# A nanobody against the bacterial ribonuclease VapC

The starting design is a nanobody that meets VapC with all three CDR loops and part of its framework.

Starting nanobody: QVQLVESGGGLVQAGGSLRLSCAASGFTSRRRVTHWYRQAPGKEREWVAAITAVRGLTHYADSVKGRFTISRDNAKNTVYLQMNSLKPEDTAVYYCNVLEIDPKKPPDDYWGQGTQVTVSA

VapC target: MYLVDSSVLLEGLLLQERADEVKQFLLRAPAGSLHLSDFSLHSIGLILTRAKLHDVFVQFVEDTVVRGFLRVLSLPAEALPQAVKHQLQHALDFDDAYQYALAELYGLTIVSFDADFDRTPKGRKQPYEALQQLT

All structures and binding effects here come from computation rather than experiment. Numbering is sequential along each chain, not an antibody scheme.

The nanobody's CDR1 reaches target Ser7, Glu11 and Ala51, while CDR2 follows the target from Leu14 to Asp20. Framework Tyr37 and Trp47 rest against target Lys52. In CDR3, Lys104 forms salt bridges with target Asp93, Asp96, Asp114 and Asp116. Each round makes replacements in the baseline, the best nanobody so far.

## CDR1, CDR2 and the aspartate cluster

Round 1 tries Arg31Phe + Leu57His + Lys104Asp. Arg31 hydrogen-bonds to the backbone of target Ser7 and pairs with Glu11, Leu57 touches target Leu15, and Lys104 sits among the aspartates. After these replacements, the binder is predicted to bind far more loosely. No reliable pose emerges. Repulsion between Asp104 and the target aspartates is plausible, but the effects cannot be separated.

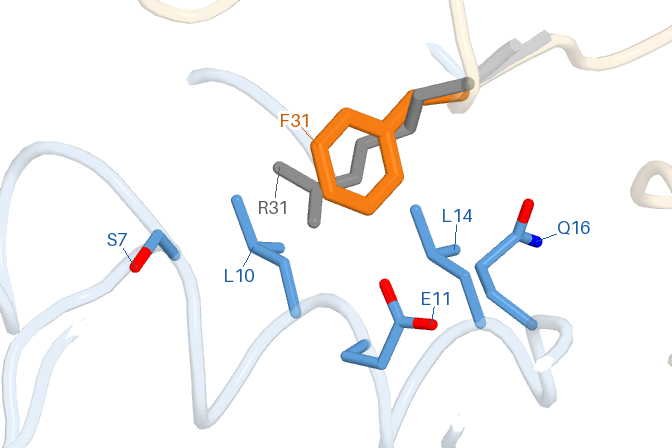
Arg31Phe near target Ser7, Glu11 and Leu14, with the old side chain gray, the new one orange and target residues blue. The close-ups each come from a single predicted structure, whose polar contacts are dashed; the discussion ignores those that don't recur across predictions.

Round 2, Thr52Ile, changes a CDR2 residue that touches target Leu14 and hydrogen-bonds to its backbone. The predicted effect is affinity-reducing. The variant's placement is uncertain, but losing the hydroxyl may be the cost.

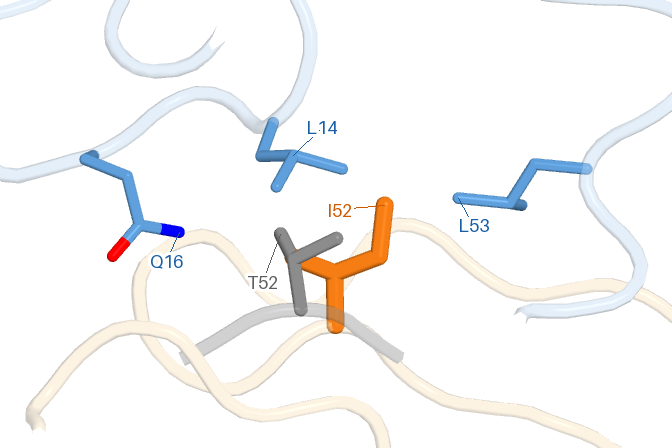
Thr52Ile near target Leu14, Gln16 and Leu53.

Round 3, Arg31Gln, replaces the arginine that reaches target Ser7 and Glu11. Predicted affinity comes out about even with the baseline, which stays. Gln31 hydrogen-bonds to target Glu11 and leans on Gln16, suggesting that the charge is dispensable. Elsewhere, binder His59 gains a hydrogen bond to target Asp55, and binder Ala53 loses its bond to target Gln16.

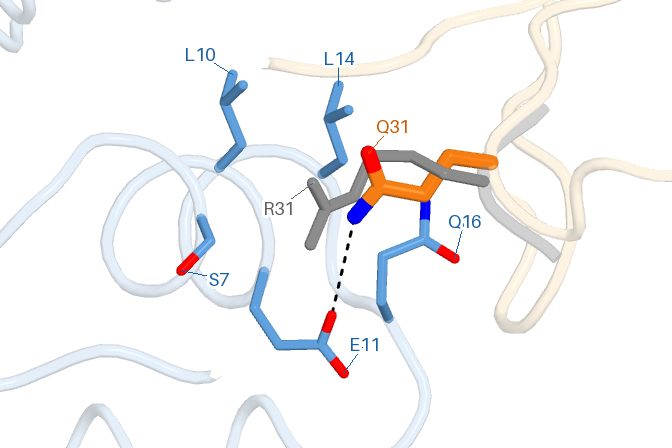
Arg31Gln near target Ser7, Glu11 and Gln16.

## CDR2 along the target's Leu15–Glu17 loop

Round 4 is Arg55Ile. Arg55 lies against target Leu15, hydrogen-bonds to the target backbone at Leu15 and Glu17, and pairs with Asp20. With isoleucine, the binder is expected to bind more loosely. There is no dependable pose, though a hydrocarbon side chain cannot keep the salt bridge, which may explain the drop.

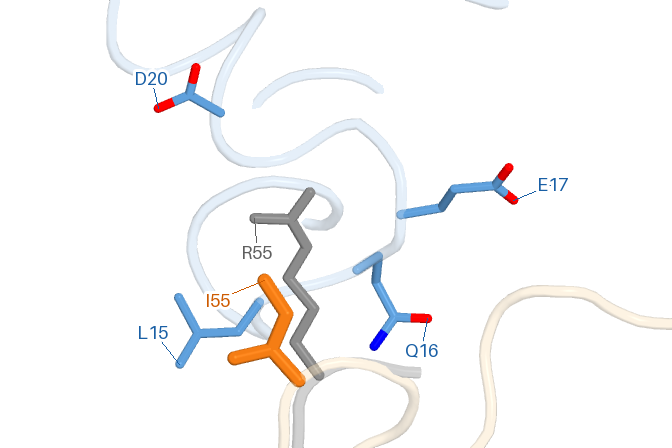
Arg55Ile near target Leu15, Glu17 and Asp20.

Round 5 combines Val33Tyr + Thr52Asn + Ala53Ser. The original residues contact target Ala51, Leu14 and Gln16, respectively. The set is predicted to be strongly affinity-reducing. The complex cannot be modelled with confidence. Crowding by tyrosine is one possibility, but no single replacement can be blamed.

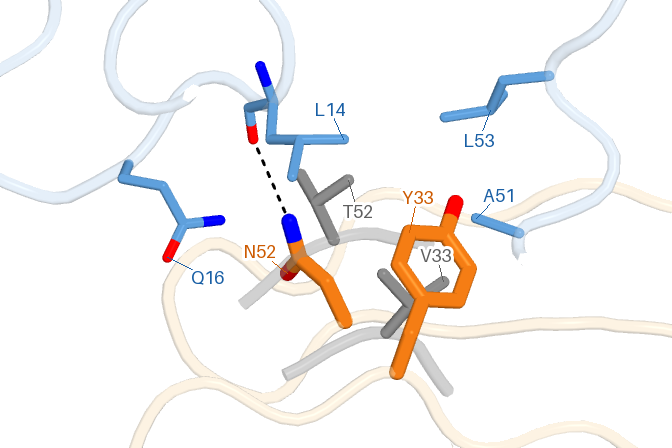
Val33Tyr + Thr52Asn near target Leu14, Gln16 and Ala51.

Round 6, Val54Pro, changes a residue resting on target Gln16 and Glu17. Computed affinity comes out roughly level, so valine stays. Proline keeps both contacts, probably because it too is compact and nonpolar. Nearby, binder Arg30 gains a salt bridge to target Glu11, while binder Arg55 loses its hydrogen bond to target Glu17.

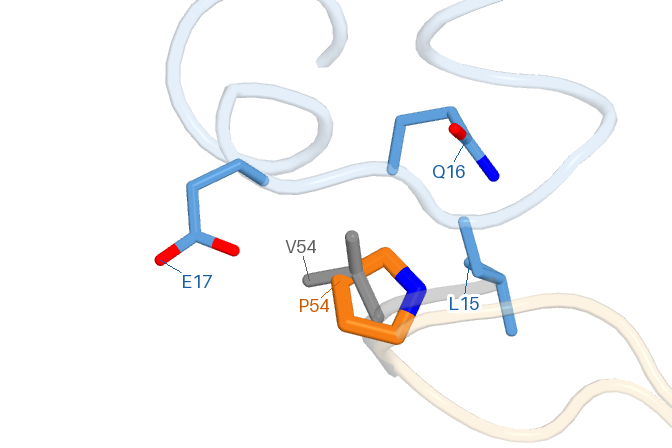
Val54Pro near target Leu15, Gln16 and Glu17.

Round 7 tests Ala53Ser alone. Ala53 hydrogen-bonds to target Gln16 through its own backbone. After the replacement, the binder is predicted to bind tighter, and Ser53 joins the baseline. Serine keeps that bond and adds one from its hydroxyl to Gln16. This plausibly outweighs the contacts lost between binder Arg55 and target Glu17, and in the packing of binder Lys104 against target Asp93.

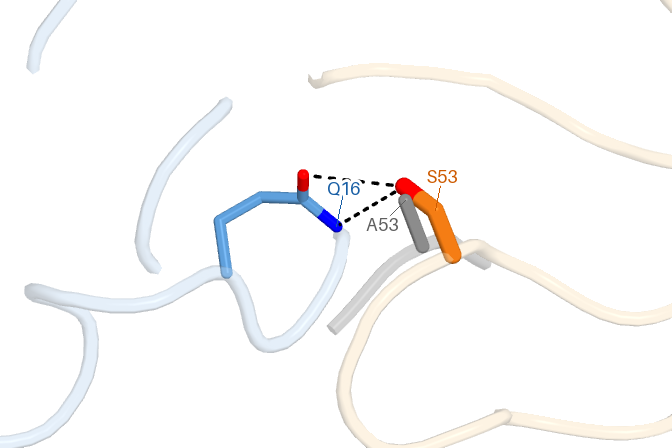
Ala53Ser beside target Gln16.

## CDR1 and CDR2 around target Gln16

Round 8 tries Arg31Asn + Val33Gly + Arg55Phe. Arg31 now contacts target Ser7, Glu11 and Gln16, Val33 touches target Ala51, and Arg55 holds target Leu15 and Asp20. The computed effect is sharply affinity-reducing. No trustworthy pose results, but removing both arginines and the valine side chain may strip away too much at once.

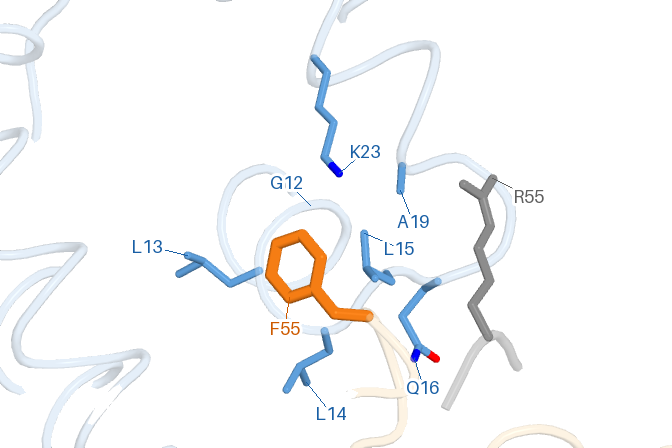
Arg55Phe near target Leu15, Ala19 and Lys23, with the variant laid onto the earlier design's pose.

Round 9, Val54Thr, puts a hydroxyl where valine meets target Gln16 and Glu17. Predicted affinity comes out behind the baseline. Thr54 keeps only the Gln16 contact, and binder Arg30 trades its salt bridge with target Glu17 for one with Glu11. Since threonine resembles valine in shape, polarity is the likely problem.

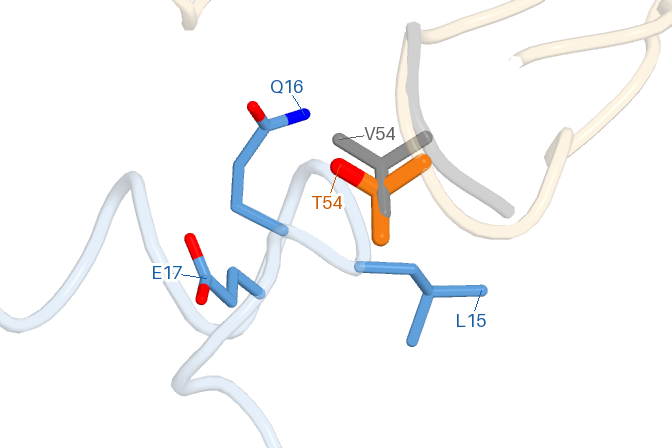
Val54Thr near target Leu15, Gln16 and Glu17.

Round 10, Arg31Met, returns to the arginine on target Ser7, Glu11 and Gln16. With methionine, the binder is expected to bind tighter, and this becomes the baseline. Met31 nestles against target Leu10, Leu14 and Gln16. A flexible nonpolar chain on these leucines seems worth more than arginine's polar bonds, even though binder Thr52 also loses its hydrogen bond to target Leu14.

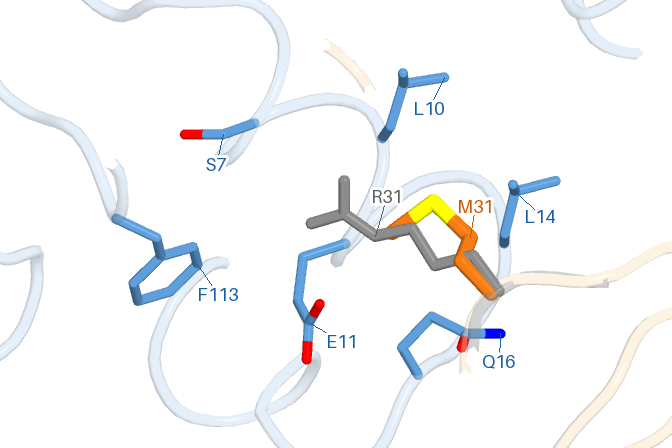
Arg31Met near target Leu10, Glu11, Leu14 and Gln16.

## CDR3 and the edge of CDR1

Round 11, Pro103Thr, changes a CDR3 residue lying on target Ser7 and Leu10. It is predicted to be affinity-neutral and is not kept. Thr103 only grazes target Ser6, Ser7 and Leu10, so proline's packing appears to add little.

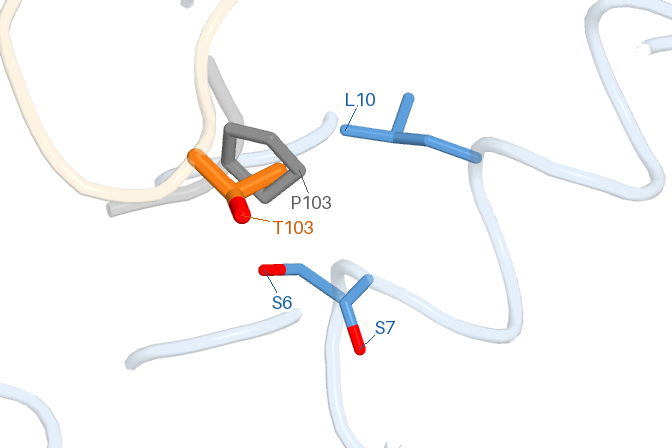
Pro103Thr near target Ser6, Ser7 and Leu10.

Round 12 combines Arg30Ser + Pro103Thr + Asp108Glu. Arg30 pairs with target Glu11 and Glu17, Pro103 touches target Ser7 and Leu10, and Asp108 has no lasting contact. Predicted affinity comes out ahead, and all three enter the baseline. Ser30 just brushes target Gln16, Thr103 rests on target Ser7, and Glu108 finds no stable partner. These contacts do not explain the gain, and no single replacement can be credited.

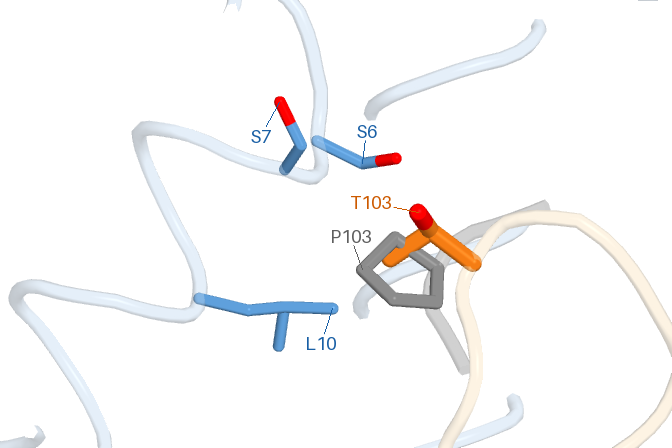
Pro103Thr, one of this round's replacements, near target Ser6, Ser7 and Leu10.

Round 13, Ile101Asp, changes a CDR3 residue pressed against target Ile47. After it, the binder is predicted to bind much more loosely. The variant cannot be placed reliably, but burying a carboxylate against a nonpolar surface is probably costly.

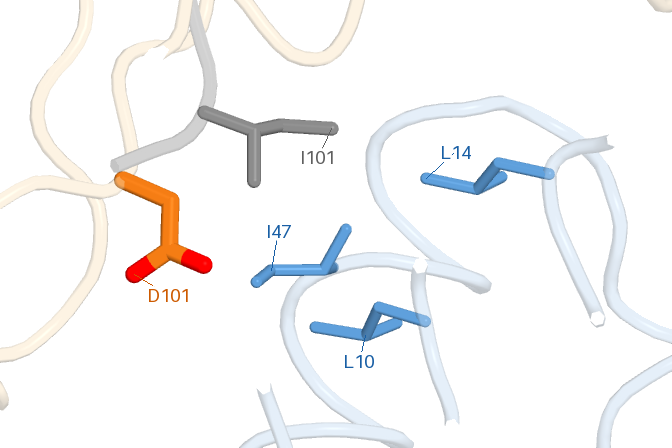
Ile101Asp near target Leu10, Leu14 and Ile47.

Round 14, Ser30Leu, enlarges a residue that hardly reaches target Gln16. The predicted effect is affinity-neutral, and serine stays. Leucine makes the same glancing contact, suggesting little to pack against here.

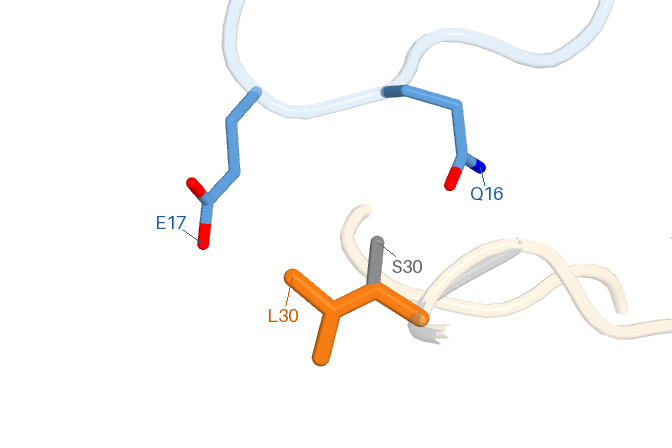
Ser30Leu near target Gln16 and Glu17.

## The tip of CDR2

Round 15, Val54Asn, replaces the valine on target Gln16 and Glu17. Computed affinity comes out far behind the baseline. Asn54 holds no steady contact and binder Arg55 stops packing against target Leu15, although binder Thr52 regains target Leu14. As with threonine, a polar side chain seems to seat poorly here.

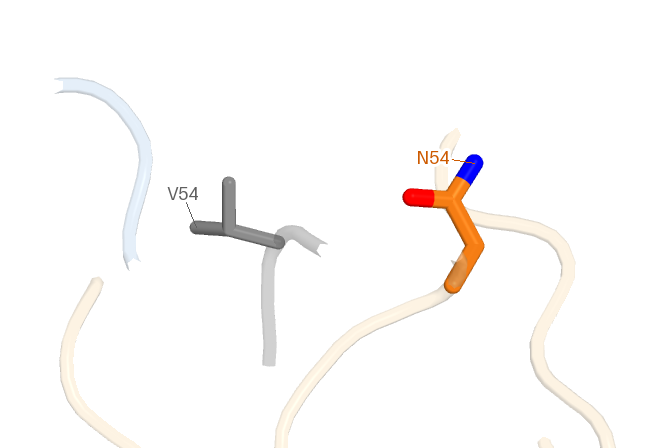
Val54Asn, with the old binder laid onto the new pose and no target residue close enough to draw.

Round 16, Arg55Asp, reverses the charge that pairs with target Asp20, on a residue that also covers target Leu15. The binder is expected to bind far more loosely. Asp55 merely skims Leu15 and the salt bridge is gone, although binder Thr52 recovers its bond to target Leu14. Repulsion from target Asp20 may explain why aspartate appears costlier than isoleucine.

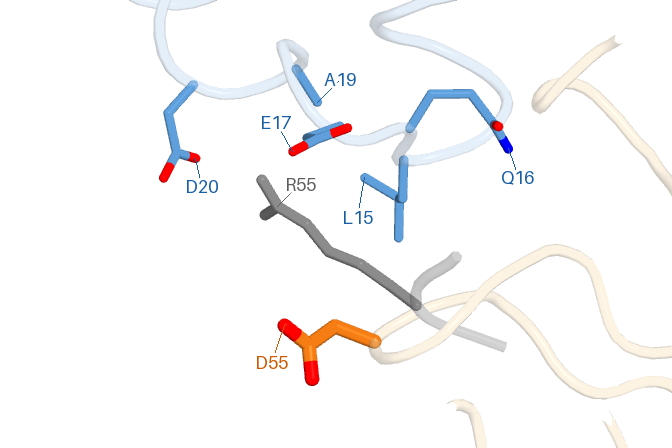
Arg55Asp near target Leu15, Glu17 and Asp20.

## The whole interface

The best design comes from round 12 and carries Arg30Ser + Arg31Met + Ala53Ser + Pro103Thr + Asp108Glu. It is predicted to bind far better than the start, with a confidently modelled interface.

Final nanobody: QVQLVESGGGLVQAGGSLRLSCAASGFTSSMRVTHWYRQAPGKEREWVAAITSVRGLTHYADSVKGRFTISRDNAKNTVYLQMNSLKPEDTAVYYCNVLEIDTKKPPEDYWGQGTQVTVSA

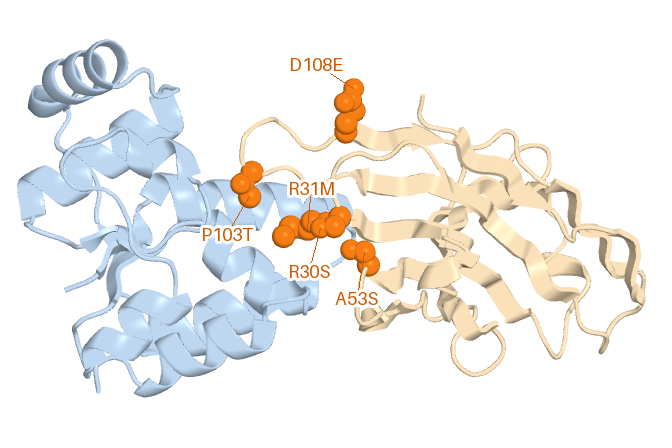
The final complex, with the target pale blue, the binder pale orange and side chains that differ from the start as orange spheres.

The predictions favor a flexible nonpolar side chain at binder position 31 for target Leu10 and Leu14, and a small hydroxyl at 53 for target Gln16. They also favor threonine over isoleucine at 52, a compact nonpolar residue at 54, arginine at 55 for target Asp20, and a hydrophobic residue at 101 for target Ile47. Binder Lys104 remains in the aspartate cluster, and binder Val33 and His35 remain on target Ala51, though none is tested alone. Positions 30 and 103 appear tolerant. The changes to avoid are polar side chains at 54, loss of the positive charge at 55, and acidic residues at 55, 101 and probably 104.